The target was a bacterial cytotoxin.

Target sequence: MKIKAYRSFKKKYRKLPAAIQDKVDRQIEQLSKNFKHPSLHTKKIKGIDGIWEVRVDDFYRLTFEIVEDTVFLRVVGNHDDVLKNP

Starting minibinder: GFVNIWVRFVVDDKSYFGDFKVNDKEVILTDIEADNDDPEEVRQILLALAKKHRAELIAVAAAYLPGTKVFARVTPEGALVYYEQVDQDLQ

Here is the predicted structure of the unmutated complex.
Amino acid sequence: MKIKAYRSFKKKYRKLPAAIQDKVDRQIEQLSKNFKHPSLHTKKIKGIDGIWEVRVDDFYRLTFEIVEDTVFLRVVGNHDDVLKNP
Amino acid sequence: GFVNIWVRFVVDDKSYFGDFKVNDKEVILTDIEADNDDPEEVRQILLALAKKHRAELIAVAAAYLPGTKVFARVTPEGALVYYEQVDQDLQ
Repeated sequence: MKIKAYRSFKKKYRKLPAAIQDKVDRQIEQLSKNFKHPSLHTKKIKGIDGIWEVRVDDFYRLTFEIVEDTVFLRVVGNHDDVLKNP
Repeated sequence: GFVNIWVRFVVDDKSYFGDFKVNDKEVILTDIEADNDDPEEVRQILLALAKKHRAELIAVAAAYLPGTKVFARVTPEGALVYYEQVDQDLQ
């Protein structure tokens, strides 16, 4: 799958700790290969059509949408912030 | 024309972010992200890293049409991970 990112993703990504940025990069690579891979723990977000969530680690999440064969990365951050504005 | 590359260089568990314009001949630093660091010190680090990884940055630019915006991650091992930035915000 092709990966694209909204400007909001860049803004959030740059503020993450470097170790979390490394984990995010690994999850993005896995998304491009197989977005259904079990290690992603991909979930639909309740109440919002077309938006998906991927686990980065215990405290961090990443959201995206899929259009055709393209993943559009939306936001990344701690679980509470992502739930508030996915 | 140029491809616009926002680069994360990873050195000794620290990240350095810079914006570059890149074509088949040139790598031009256009902006930096210094936050709490000395901006001139960060600029010199980014210039040195871009010189070291010049061929890799040119190779990234070759994969895209001029005017495209991309994100790239560069490590001391020279590995690159990149994806396209769209010119649009969330609502």

All structures and changes in binding described here were computed, not measured.

The first step put lysine in place of the binder's Glu84, a fifth-strand residue that lay against target Lys4 and made backbone hydrogen bonds with target Ile3 and Ala5. With lysine introduced, binding was predicted to weaken. The backbone bonds survived but the packing against Lys4 did not, probably because two positive side chains now faced each other. The starting design remained the current lead.

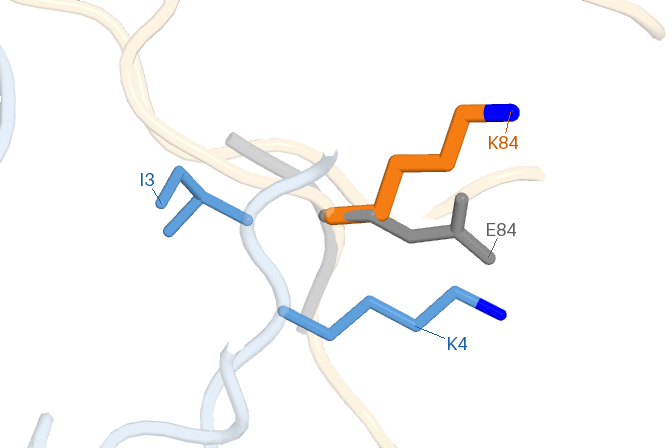
Lysine in place of Glu84 near target Ile3 and Lys4, with the old side chain gray, the new one orange and target residues blue. These views use one predicted model apiece and draw its polar contacts as dashes; some don't hold up in repeat predictions, and the text doesn't count them.

Step two combined alanine in place of Arg8 with asparagine in place of Asp89. From the first strand, Arg8 had formed salt bridges with target Asp22 and Asp25 and hydrogen bonds with Tyr13, Gln21 and the Ala18 backbone. Asp89, in the binder's tail, had paired with target Arg7. There was reason to expect weaker binding. Ala8 held no lasting contact, Asn89 only grazed target Tyr6, and binder Trp6 and Phe17 came away from target Tyr13. The lost charge pairs were a likely cause, though neither substitution was tested alone.

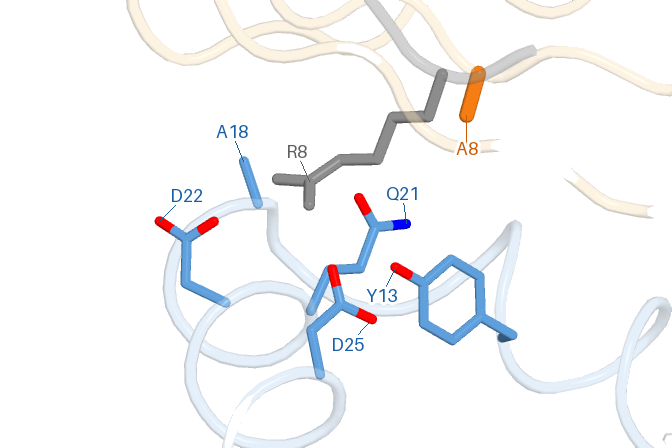
Alanine in place of Arg8, with target Tyr13, Ala18, Gln21, Asp22 and Asp25.

Step three put tryptophan in place of Val86 and leucine in place of Gln88. Both tail residues had rested on target Tyr6, and Val86 on Lys4 too, while their backbones bonded to target Ala5 and Arg7, respectively. As modelled, this variant plausibly bound about as well as the current lead and was not kept. Trp86 added contacts with target Phe72 and the Arg7 backbone, and Leu88 preserved those of glutamine. The site appeared to accept extra bulk without rewarding it.

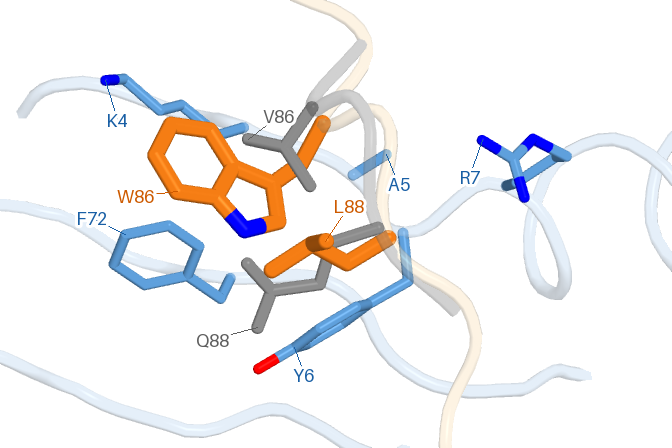
Tryptophan in place of Val86 and leucine in place of Gln88, with target Lys4, Tyr6, Arg7 and Phe72.

Step four tried leucine in place of Tyr83, whose ring reached from the fifth strand to target Ile3, Ala5, Ile28 and Leu73. The binder was now predicted to bind less readily. Leucine touched only Ile3 and Ala5, suggesting that it was too short to span this hydrophobic patch.

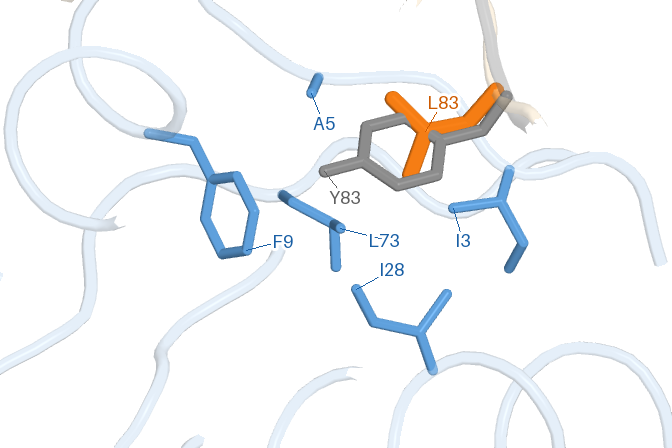
Leucine in place of Tyr83, with target Ile3, Ala5, Phe9, Ile28 and Leu73.

Step five returned to the two tail residues on target Tyr6, with asparagine in place of Val86 and aspartate in place of Gln88. If both were introduced, binding was expected to weaken. Each still touched Tyr6, but Asn86 traded target Lys4 for Phe72, and Asp88 lacked the backbone bond to target Arg7. Short polar side chains may have been a poor cover for this aromatic surface.

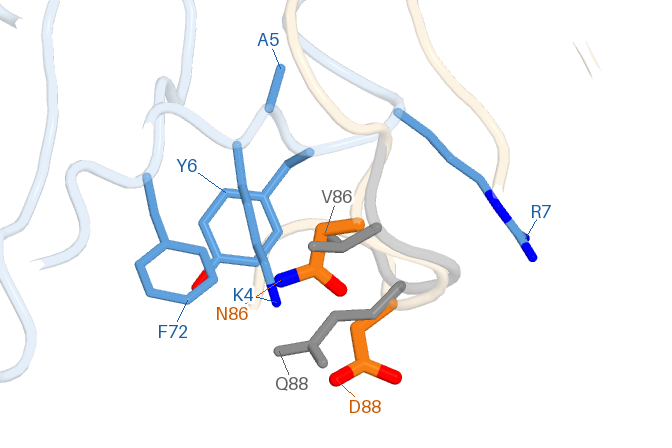
Asparagine in place of Val86 and aspartate in place of Gln88, with target Lys4, Tyr6, Arg7 and Phe72.

Step six put aspartate in place of Glu33, the third-strand partner of target Arg14, and alanine in place of Phe71, which leaned on target Tyr13 from the fourth strand. There was reason to expect neither stronger nor weaker binding, and the current lead stood. Asp33 kept the salt bridge, so a shorter acid seemed adequate. Ala71 lost touch with the target, hinting that the phenylalanine contact had contributed little.

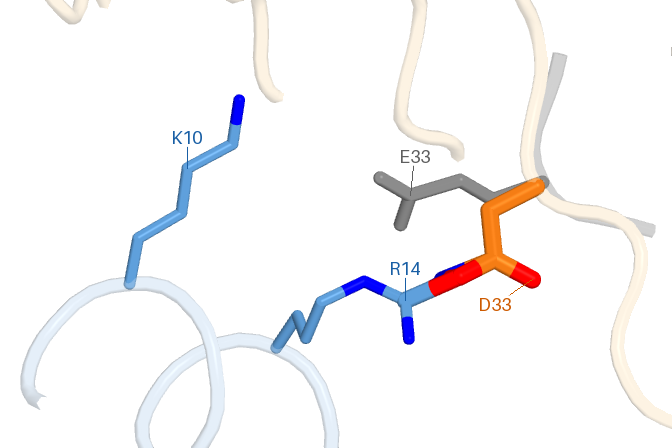
Aspartate in place of Glu33, with target Lys10 and Arg14.

Step seven placed glutamate in place of Gln88, which sat on target Tyr6 and shared a backbone bond with Arg7. Predicted binding was much the same, and the substitution was not retained. Glu88 made both contacts, as leucine had. The position evidently tolerated a negative charge, so charge alone was unlikely to explain step five.

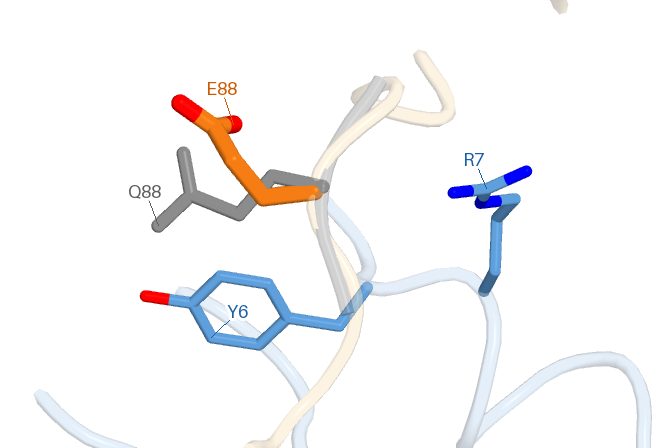
Glutamate in place of Gln88, with target Tyr6 and Arg7.

Step eight paired leucine in place of Asp19 with tryptophan in place of Tyr83. Asp19, on the second strand, had formed a salt bridge with target Lys10, while Tyr83 had covered the hydrophobic patch. The binder was now computed to bind far less readily. Trp83 kept the patch and also reached target Phe9 and Tyr13, but Leu19 made no stable contact. Binder Trp6 lost its packing on target Tyr13 and Arg14, and binder Asp35 its salt bridge to Arg14. The missing acid, displacement by the larger ring, or both could have been responsible.

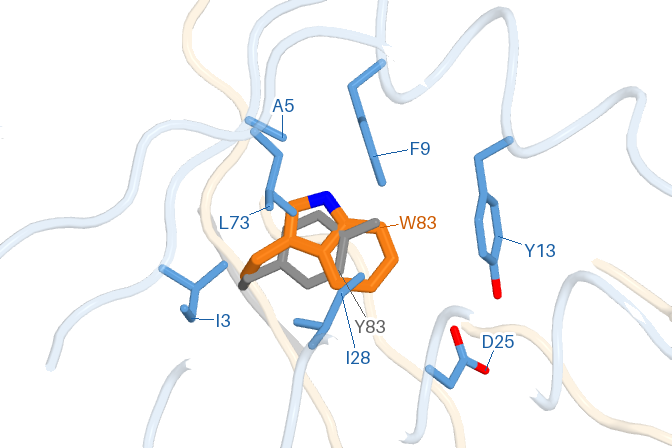
Tryptophan in place of Tyr83, with target Ile3, Ala5, Phe9, Tyr13, Ile28 and Leu73.

Step nine put aspartate in place of Glu33 and valine in place of the tail's Asp87. These acids had paired with target Arg14 and Arg7, respectively. With both substitutions introduced, binding was predicted to weaken. Asp33 held its salt bridge, but Val87 scarcely reached Arg7. Binder Gln88 also lost its backbone bond there, and binder Tyr83 slipped off target Ile28. Since Asp33 had been tolerated in step six, removing the charge at position 87 was the likelier cause.

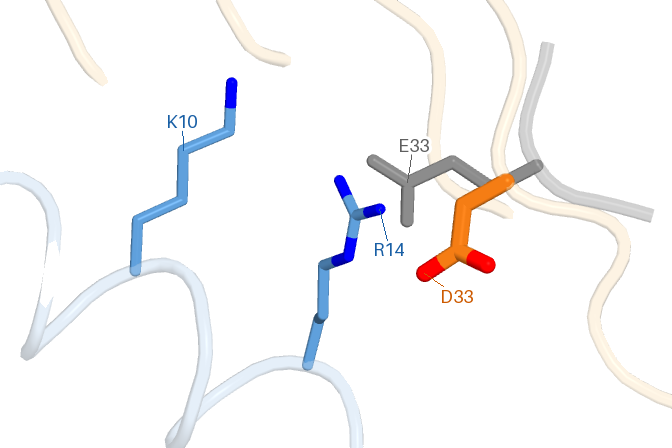
Aspartate in place of Glu33, shown beside target Lys10 and Arg14.

Step ten combined proline in place of Val10, a first-strand residue with no persistent target contact, and tyrosine in place of Phe71, which touched target Tyr13. There was reason to expect stronger binding, and this variant became the current lead. Neither new residue held a steady contact in this model, and binder Gln88 lost its backbone bond to target Arg7, so the contacts did not explain the gain. Both substitutions were carried forward, their separate contributions unknown.

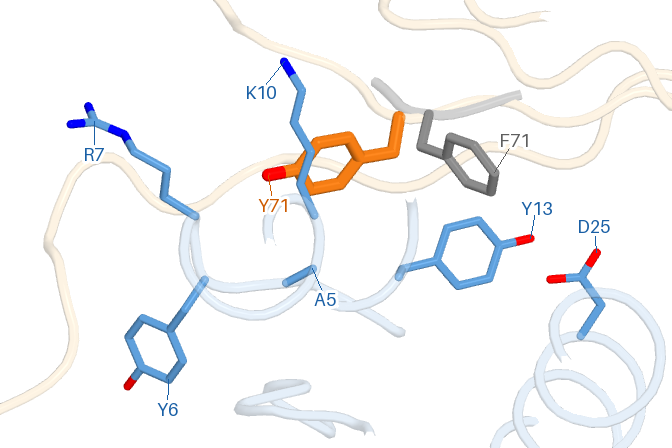
Tyrosine in place of Phe71, with target Tyr6, Lys10, Tyr13 and Asp25.

Step eleven tried glycine in place of Asp13, a loop residue that only brushed target Ala18. By prediction, the variant plausibly bound like the current lead, which stayed unchanged. Glycine was just as marginal a contact, consistent with a position at the rim of the interface.

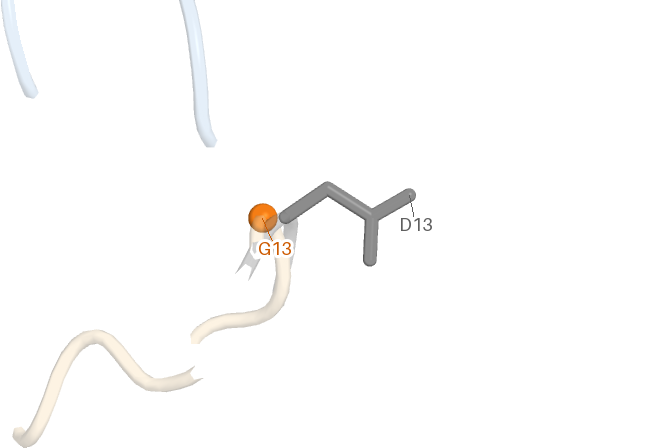
Glycine in place of Asp13, with no target residue near enough to be drawn.

Step twelve put proline in place of Leu90, which lay near the tip of the tail against target Tyr6, Ser8 and Arg74. The binder was expected to bind about as before, and leucine stayed. Proline touched the same three residues, so its compact nonpolar ring seemed to serve equally well.

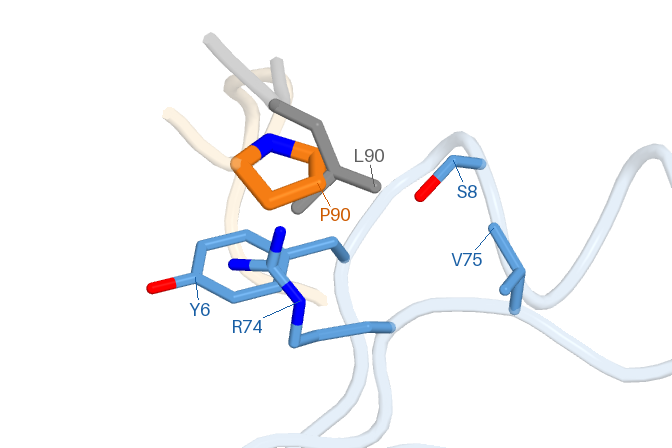
Proline in place of Leu90, with target Tyr6, Ser8, Arg74 and Val75.

Step thirteen tried isoleucine in place of Val86, which in the current lead contacted target Lys4, Ala5, Tyr6 and Phe72. If isoleucine was introduced, computed binding stayed about the same, so valine remained. Ile86 reproduced those contacts and the backbone bond to Ala5, its extra carbon apparently adding little.

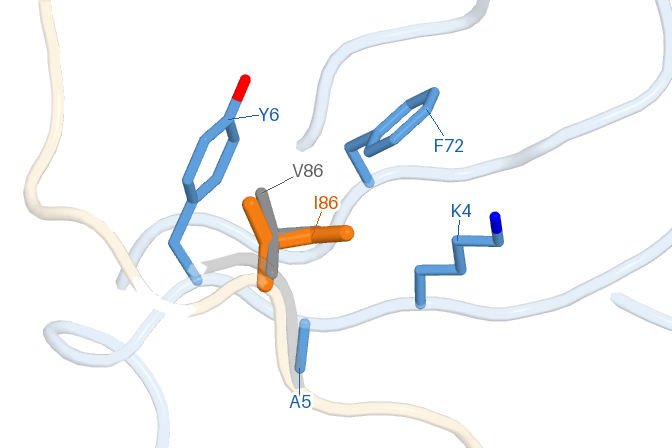
Isoleucine in place of Val86, with target Lys4, Ala5, Tyr6 and Phe72.

Step fourteen put arginine in place of Glu33 and glutamine in place of Asp35. In the current lead, Glu33 formed a salt bridge with target Arg14, which the loop residue Asp35 only skimmed. There was reason to expect much weaker binding. Arg33 brought a positive charge close to Arg14, and Gln35 had no lasting contact. Turning attraction into repulsion was the probable cause, although the second acid was removed at the same time.

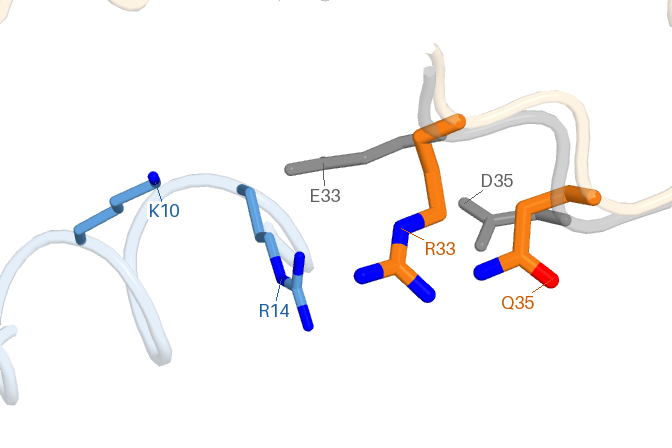
Arginine in place of Glu33 and glutamine in place of Asp35, with target Lys10 and Arg14.

Step fifteen put isoleucine in place of Gln85, a fifth-strand residue in glancing contact with target Ala5, Arg7 and Lys10. With it, the binder was predicted to bind far better and became the current lead. Ile85 itself touched those residues just as lightly. Elsewhere, binder Tyr71 gained packing and a hydrogen bond with target Asp25, and binder Gln88 regained its backbone bond to target Arg7. Binder Arg8 lost hydrogen bonds to target Ala18 and Gln21, and binder Arg73 its salt bridge to Asp25. Isoleucine branches close to the backbone and favors strands, so it may have steadied the segment that paired with the target, though the contacts did not establish this.

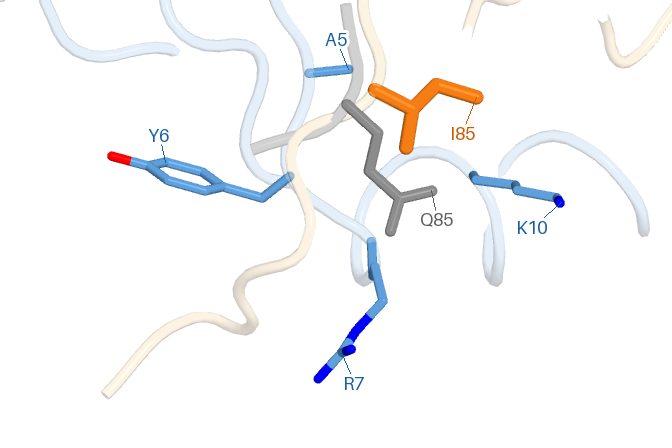
Isoleucine in place of Gln85, with target Ala5, Tyr6, Arg7 and Lys10.

Step sixteen tried isoleucine in place of Tyr82, a fifth-strand residue with no regular target contact. The binder was predicted to bind as readily as before, and the substitution was not kept. Ile82 reached target Asp25, Ile28 and Glu29, while binder Arg73 formed salt bridges with both acids. Why these added contacts brought no benefit was unclear.

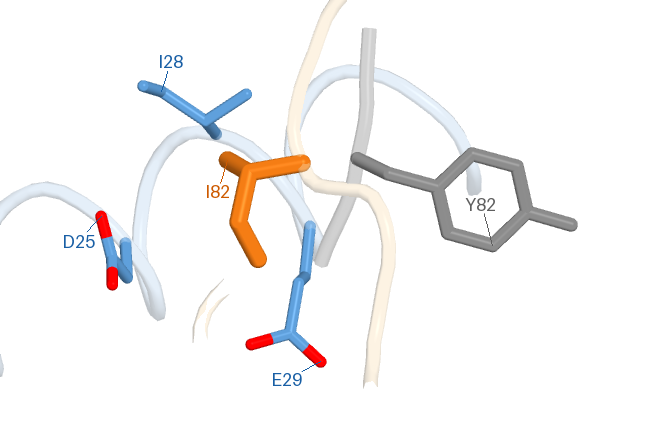
Isoleucine in place of Tyr82, with target Asp25, Ile28 and Glu29.

The best design overall came from step fifteen and carried proline in place of Val10, tyrosine in place of Phe71 and isoleucine in place of Gln85. It was predicted to bind far better than the start, with a confidently modelled interface.

Final sequence: GFVNIWVRFPVDDKSYFGDFKVNDKEVILTDIEADNDDPEEVRQILLALAKKHRAELIAVAAAYLPGTKVYARVTPEGALVYYEIVDQDLQ

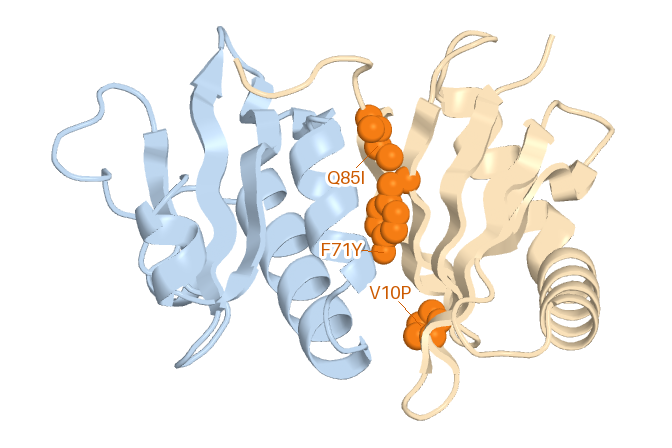
The whole final complex, with the target pale blue, the binder pale orange and side chains that differ from the start as orange spheres.

The predictions favored a binder whose fifth strand and tail ran along target residues 3 to 8, held by backbone hydrogen bonds. Isoleucine at binder position 85 gave the largest gain, and Pro10 and Tyr71 helped as a pair. Tyrosine suited position 83, over the target's hydrophobic patch. Nonpolar residues of different sizes served at positions 86 and 90, and position 88 accepted glutamine, glutamate or leucine. Binder Trp6 and Phe17, never varied, joined Tyr71 around target Tyr13.

Around these contacts, the predictions favored complementary charges: binder Arg8 facing target Asp22 and Asp25, an acid at position 33 facing target Arg14, Glu84 beside target Lys4, and acids at 87 and 89 near target Arg7. Much of that evidence came from paired substitutions. They disfavored positive charge at 33 or 84, removal of these salt bridges, short polar residues at 86 and 88 together, leucine at 83, and tryptophan at 83 combined with the loss of Asp19.